# Shaping a nanobody against an MmcQ-like protein

We begin with a 121-residue nanobody, modelled against a largely helical surface of an MmcQ-like protein from Geodermatophilaceae. Every structure and effect described here came from a computer's prediction of the interface, not from measurement.

The target: MDAAQAAALALALPGVTEADHHGRRSFRVGAGKVLATVPEDGVLNVMVGEDLARAVSAQPGIELLWWGQRLSGVRVQLAVVEPGQLEELLLDAWSHKAPAALRRQRGD

The starting nanobody: QVQLQESGGGLVQPGGSLRLSCAASGFTFSRHSMSWVRQAPGEGREWVSTIGVILGFPYYADSVEGRFTIARDNVKNTLYLLMDSLKSDDTAVYYCARFDLRAPNWALAYWGQGTQVTVSS

The predicted pose of the binder on its target:
Amino acid sequence: MDAAQAAALALALPGVTEADHHGRRSFRVGAGKVLATVPEDGVLNVMVGEDLARAVSAQPGIELLWWGQRLSGVRVQLAVVEPGQLEELLLDAWSHKAPAALRRQRGD
Amino acid sequence: QVQLQESGGGLVQPGGSLRLSCAASGFTFSRHSMSWVRQAPGEGREWVSTIGVILGFPYYADSVEGRFTIARDNVKNTLYLLMDSLKSDDTAVYYCARFDLRAPNWALAYWGQGTQVTVSS
């Protein structure tokens, strides 16, 4: 998985747009809630729920992402992560950040 | 219950082709990424290919890229692996798998019973 593929996946989710955040790429939904960022080449931060973040943190290429003392999601090495896992992480982050109206349109 | 059933394996000569199928039931097939994983005798499981759910992107291990094609039919709830230019190194049991994000170390991914592919001269 490379950064272009990861960005394409994020942007395909309903209501997601890309914006600059202090010189870094970020992916946002709804009222500007961040679901993912690119902190450096080959890495994607994905703002999944705390329970999922802890459950997957032992997997290759995944580690916990902290904002101070708050668990904000996972840090993902794109060269190592299984692509299906990344897609599911992006979906989980989107489901936590997207407004209810957009979630209903996806049909869960 | 999630059920996955592989078929289409067999004995084939090097350079030959096979099409594997996986019938899925017990979940909404179209809403999940689906994978093929293989296991050669005496080895761990090796990821082969994934077809994604967001854009339908196919992903391949370096060892099979250019030779294998993953596809899905969301109407028939069936996953396929088209294998061309088969080599002896492709000999393995092939499993259809649905990734479970909550399974530590992939040990609890949903998979079927497997189908044997044997490539020998």

Numbering is sequential along each chain, not by an antibody scheme. In the binder's CDR2 loop, I54, L55 and F57 gathered around target L9, while Y59 and the backbones of V53 and I54 hydrogen-bonded to target E87. From CDR1, the S33 backbone bonded to target E88. In CDR3, L101 lay against target L52, Q85, E88 and L89, and W106 against target Q59, E82 and Q85.

Each candidate was made from, and compared with, the best design so far, which I'll call the parent sequence.

## 1. R31V

Versus the parent sequence, R31V was predicted to bind about equally well. This CDR1 arginine had only grazed target E88 and R106 through D108, and valine grazed R106 alone. There was apparently little to lose, and the parent sequence stayed.

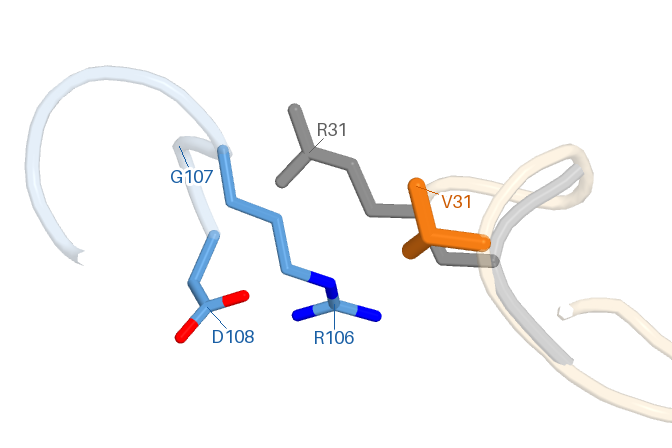
R31V beside target R106, G107 and D108, with the old side chain gray, the new one orange and target residues blue. Only one of the repeated predictions is pictured each time, with dashes for its possible hydrogen bonds; the text goes by what most predictions agree on, which may be fewer bonds.

## 2. L55S and Y59L

Carrying L55S and Y59L, the binder was predicted to bind far worse. In CDR2, L55 had covered target A8, L9 and A12, while Y59 had touched target M1 and P83 and bonded to E87. The candidate could not be placed reliably. Losing either the nonpolar cover or the hydroxyl might have mattered, and both changes were dropped.

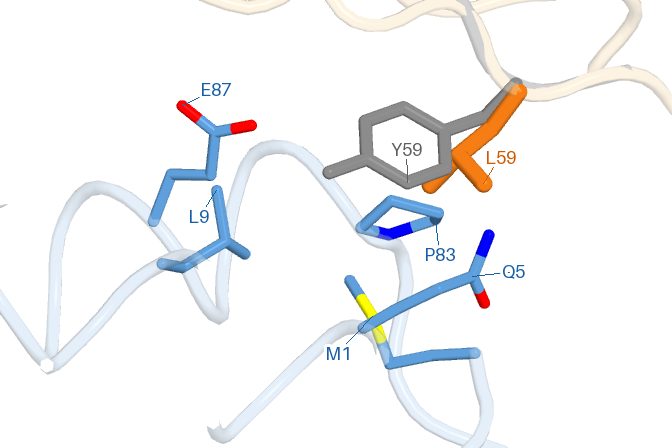
Y59L with target M1, Q5, L9, P83 and E87.

## 3. G52L and W106N

G52L with W106N rendered the modelled binder less sticky, and neither was kept. G52 in CDR2 had sat at the edge of target E87, and W106 had spanned target Q59, E82 and Q85. With no dependable pose, we can only suspect that leucine crowded the loop or that asparagine offered too little surface.

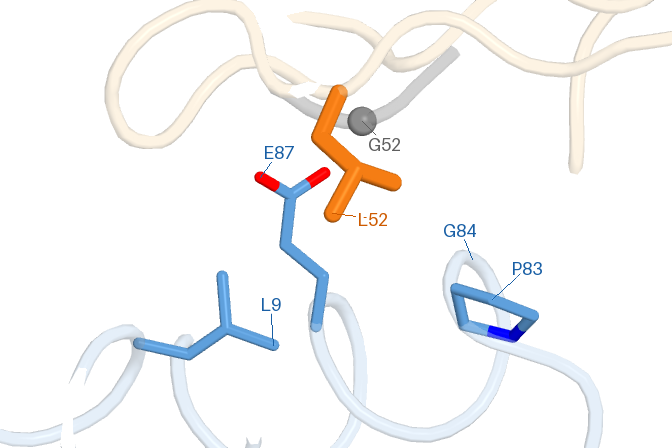
G52L with target L9, P83, G84 and E87.

## 4. S30T

When S30T was made, predicted binding went up. The CDR1 serine had held no lasting contact, whereas threonine hydrogen-bonded through its backbone to target R106. Since the bond came from the backbone, the branched side chain may have helped by positioning the loop. S30T entered the parent sequence.

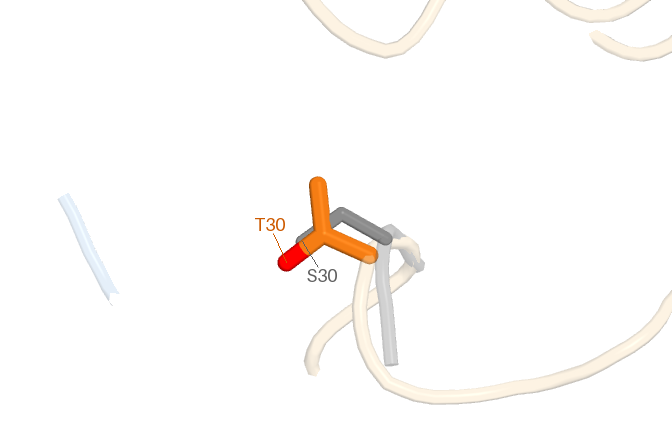
S30T, with no target residue near enough to be drawn.

## 5. L55H

With L55H made, the binder was expected to bind far worse. Leucine had rested on target L9 and A12, and the histidine candidate had no trustworthy pose. This change came alone, so we can pin the loss on binder position 55. A polar ring probably suited that nonpolar helix face poorly, and leucine stayed.

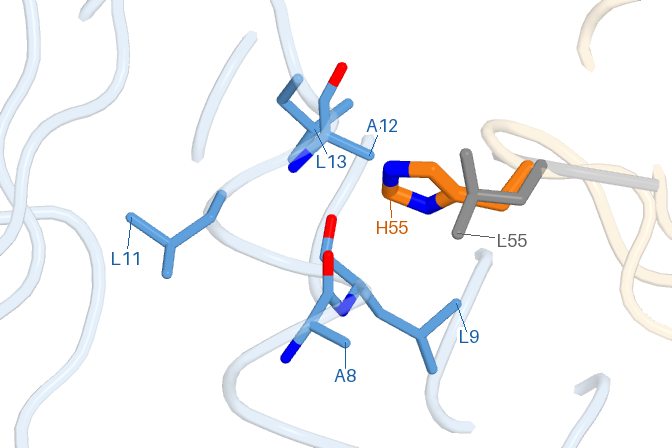
L55H with target A8, L9, L11, A12 and L13.

## 6. F57I and F99R

Under F57I and F99R, the predicted interaction was favoured, and both were carried forward. In CDR2, F57 had by now only skimmed target E87, whereas isoleucine settled against target L9. In CDR3, F99 had brushed target Q85, and arginine found no stable partner.

Elsewhere, binder W47 and T50 met target P83, and binder L55 regained target A8, although binder Y59 lost its bond to target E87. Better nonpolar packing is a plausible explanation, but neither change was tested alone.

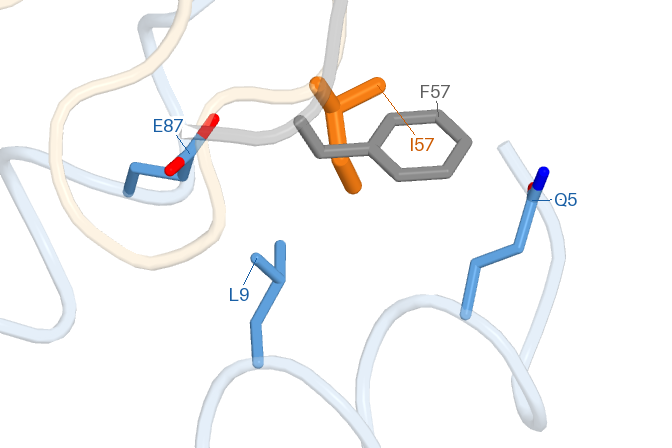
F57I with target Q5, L9 and E87.

## 7. S33P and I54M

Versus the parent sequence, S33P with I54M was predicted to bind far worse. S33 had hydrogen-bonded to the target G84 backbone and, through its own backbone, to target E88. Proline, lacking both a hydroxyl and an amide hydrogen, made neither bond.

Methionine reached further, to target L90 and L91, but lost isoleucine's backbone bond to target E87. Binder T30 also lost its bond to target R106. Extra packing seemingly could not repay the missing hydrogen bonds, and the pair was discarded.

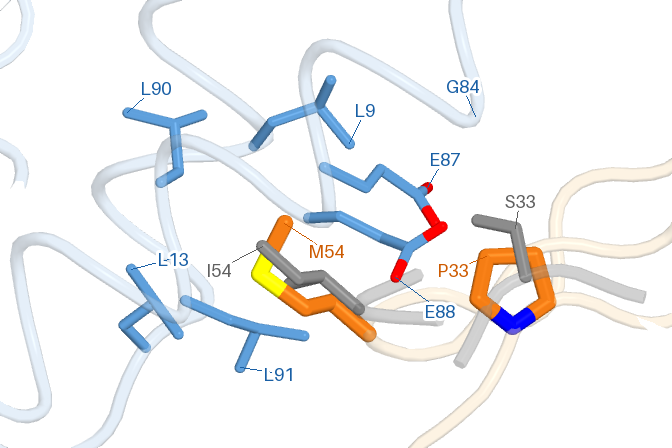
I54M and S33P with target L9, L13, G84, E87, E88, L90 and L91.

## 8. T30D and W106T

Carrying T30D and W106T, the binder was computed to bind worse, so the parent sequence stood. T30 had bonded to target R106 and D108. Aspartate hardly reached R106, perhaps because the acidic D108 repelled it. W106 had spread over target Q59 and E82 through Q85, where the small threonine offered just a hydrogen bond to Q59. Either loss could explain the result.

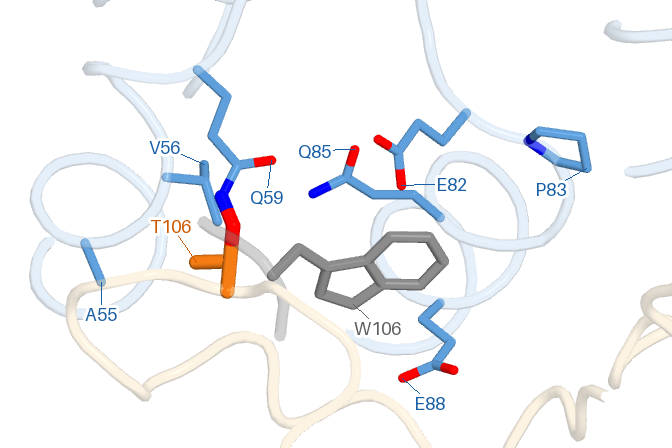
W106T with target Q59, E82, P83, Q85 and their neighbours.

## 9. T30L and L55T

T30L with L55T left the modelled binder far less sticky. L30 kept the backbone bond to target R106 but lost the bond to target D108. T55 made only glancing contact where leucine had covered target A8, L9 and A12, and binder I57 came off target L9. Given L55H, I suspect the shorter, more polar residue at 55, though this pairing cannot prove it. Neither change was kept.

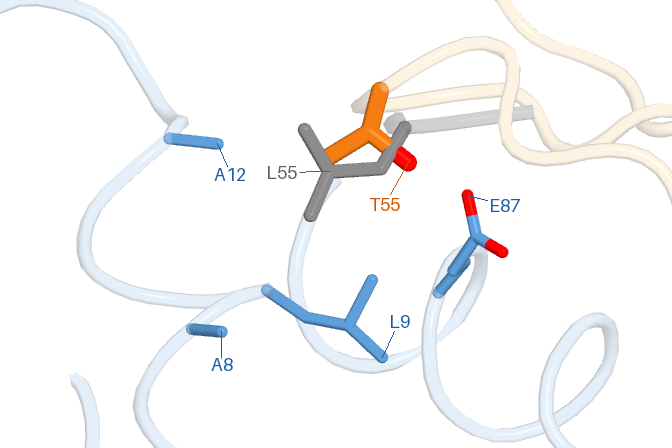
L55T with target A8, L9, A12 and E87.

## 10. H32Y and V53A

When H32Y and V53A were made, predicted binding rose, and both joined the parent sequence. In CDR1, tyrosine merely brushed target E88, as histidine had. In CDR2, valine had contacted target E87 and L91, while alanine instead made a backbone bond to target R106. The smaller side chain may have let the loop sit differently, but the contacts don't settle which change helped.

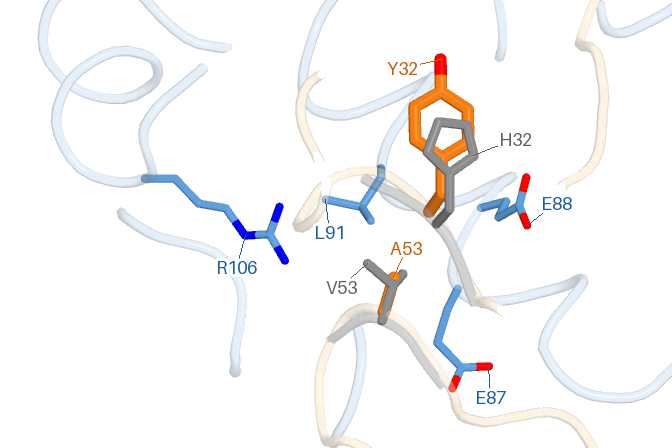
V53A and H32Y with target E87, E88, L91 and R106.

## 11. T50W and L55K

With T50W and L55K made, the binder was expected to bind far worse. In CDR2, T50 had leaned on target P83, and L55 on target A8, L9 and A12. No reliable arrangement emerged for the candidate, which was set aside. Tryptophan may have been too bulky, and lysine would have brought a charge to a nonpolar patch.

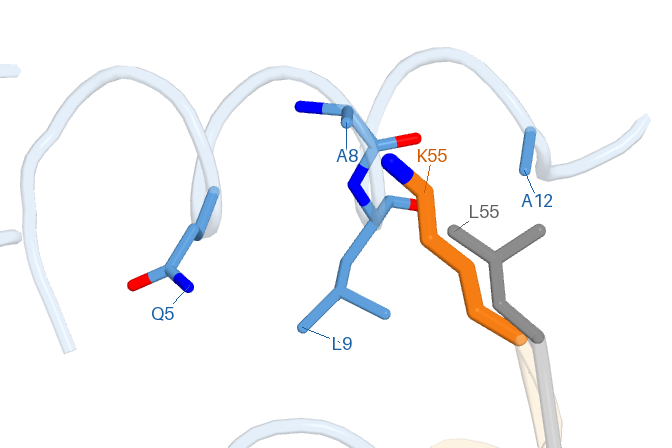
L55K with target Q5, A8, L9 and A12.

## 12. S33A and N105A

Under S33A and N105A, the predicted interaction was disfavoured. A33 kept the backbone bond to target E88 but, without a hydroxyl, lost the bond to target G84. In CDR3, the N105 backbone had bonded to target A55 and Q59, whereas alanine held no persistent contact. Asparagine may have supported a loop shape that presented those backbone groups, though either change could be responsible. Both were dropped.

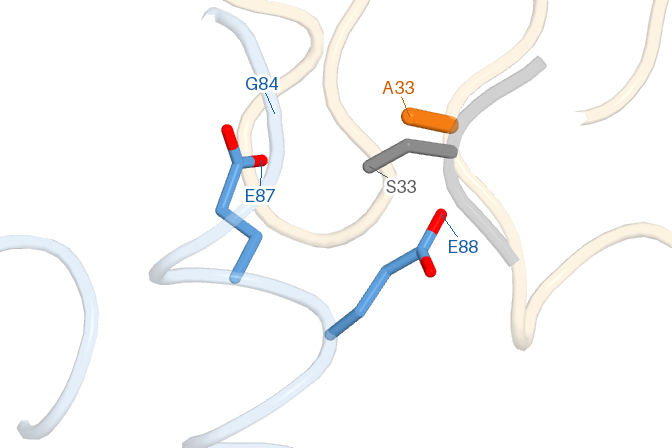
S33A with target G84, E87 and E88.

## 13. L101V

Versus the parent sequence, L101V was predicted to bind about as well. Both side chains rested on target L52, so a smaller nonpolar residue apparently sufficed at this CDR3 position. A new salt bridge from binder R31 to target D92 brought no clear benefit, and leucine stayed.

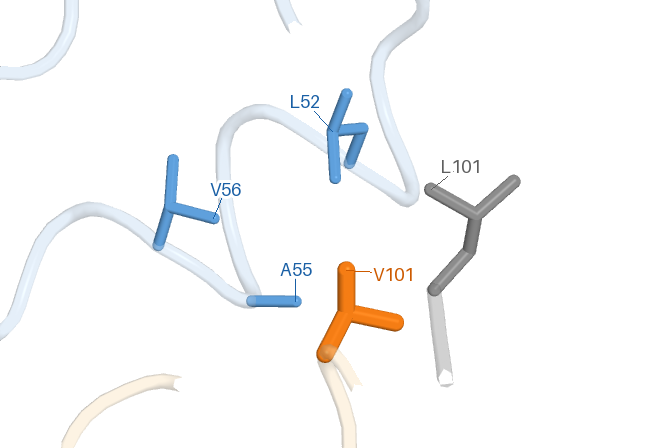
L101V with target L52, A55 and V56.

## 14. A53V and N105D

Carrying A53V and N105D, the binder was computed to bind worse, and the parent sequence remained. The restored valine regained target E87 and L91 while keeping the backbone bond to target R106. Aspartate, like alanine before it, lost the bonds from binder position 105 to target A55 and Q59. Binder W47 and T50 also left target P83. That repetition suggested a role for N105, but undoing V53A may have cost something too.

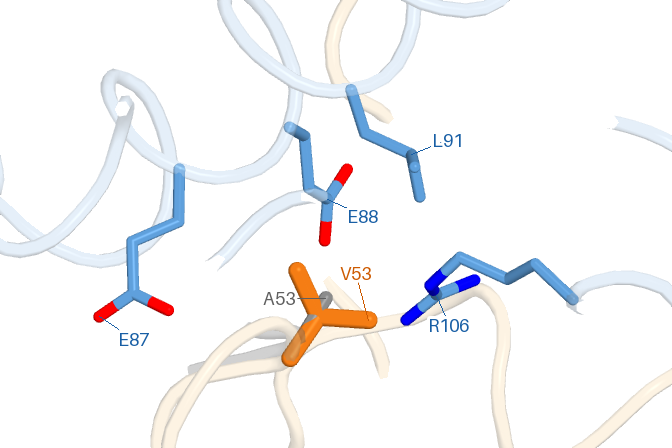
A53V with target E87, E88, L91 and R106.

## 15. T50Q

T50Q rendered the modelled binder stickier, and it was carried forward. Threonine had touched target P83, yet glutamine had no consistent target contact. Elsewhere, binder T30 settled against target R106, and binder L101 gained target L89 and a backbone bond to target Q59, while binder S33 lost its hold on target G84. The benefit was presumably indirect, since glutamine's own contacts don't explain it.

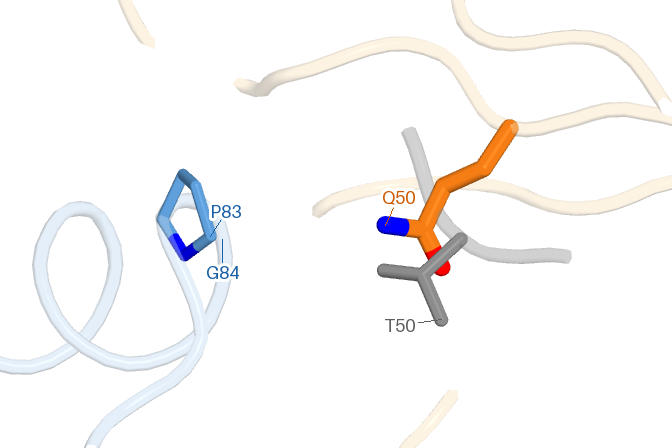
T50Q with target P83 and G84.

## 16. R102F

When R102F was made, predicted binding roughly stayed put. The CDR3 arginine had lain along target L52 and A55, and phenylalanine did likewise while adding target D51. Binder L101 and A103 lost their backbone bonds to target Q59, which may have offset the added packing. Arginine was retained.

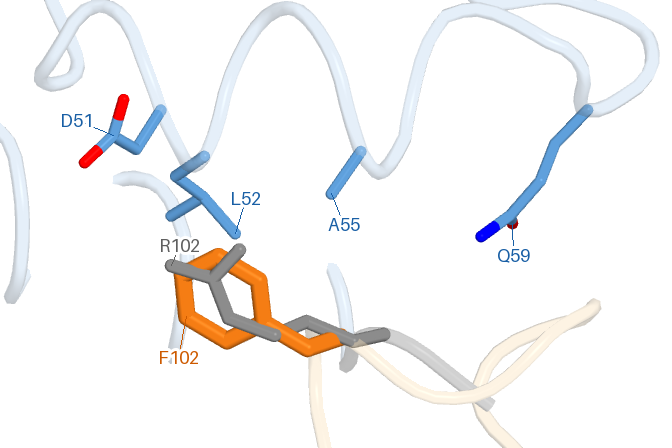
R102F with target D51, L52, A55 and Q59.

## 17. R31K and G52P

With R31K and G52P made, the binder was expected to bind far worse. R31 had formed a salt bridge with target D108, whereas lysine simply touched it and hydrogen-bonded to target S95. Proline, like glycine, scarcely met target E87, but binder I54 came off target L9. Proline's rigid ring may have distorted CDR2, although we can't separate that from the lost salt bridge. Neither change was kept.

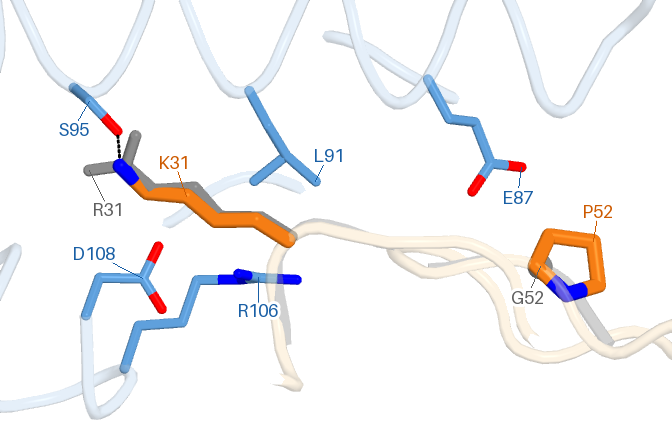
R31K and G52P with target E87, L91, S95, R106 and D108.

## What this target wants from a binder

The best design was candidate 15, carrying S30T, H32Y, T50Q, V53A, F57I and F99R. It was predicted to bind far better than the start, with a confidently modelled interface.

Its sequence: QVQLQESGGGLVQPGGSLRLSCAASGFTFTRYSMSWVRQAPGEGREWVSQIGAILGIPYYADSVEGRFTIARDNVKNTLYLLMDSLKSDDTAVYYCARRDLRAPNWALAYWGQGTQVTVSS

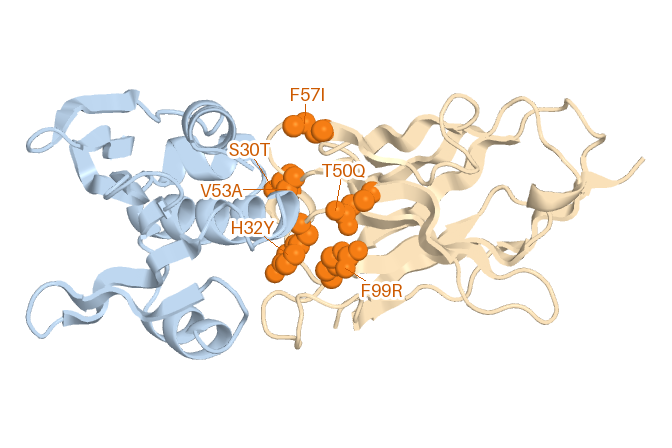
The whole final complex, with the target pale blue, the binder pale orange and side chains that differ from the start as orange spheres.

So what should you take away? Above all, the predictions favoured leucine at binder position 55, against target L9 and A12. Beside it, binder I54 supplied nonpolar bulk against target L9, L13 and L91. Backbone hydrogen bonds surrounded this patch, from binder A53 and I54 to target E87, from binder S33 to target E88, and from binder T30 and A53 to target R106. Binder R31 added a positive charge opposite target D108, although valine had been tolerated there at the start.

In CDR3, the favoured design laid the broad ring of W106 across target E82, G84, Q85 and E88, with backbone bonds from binder L101 and A103 to target Q59. Valine at binder position 101 and phenylalanine at 102 were tolerated. Among the gains, only S30T and T50Q were shown to help individually.

The predictions argued most strongly against polar or charged residues at binder position 55. More tentatively, because those changes came in pairs, they favoured keeping the binder's S33, G52, N105 and W106, and especially avoiding proline at 33 or 52.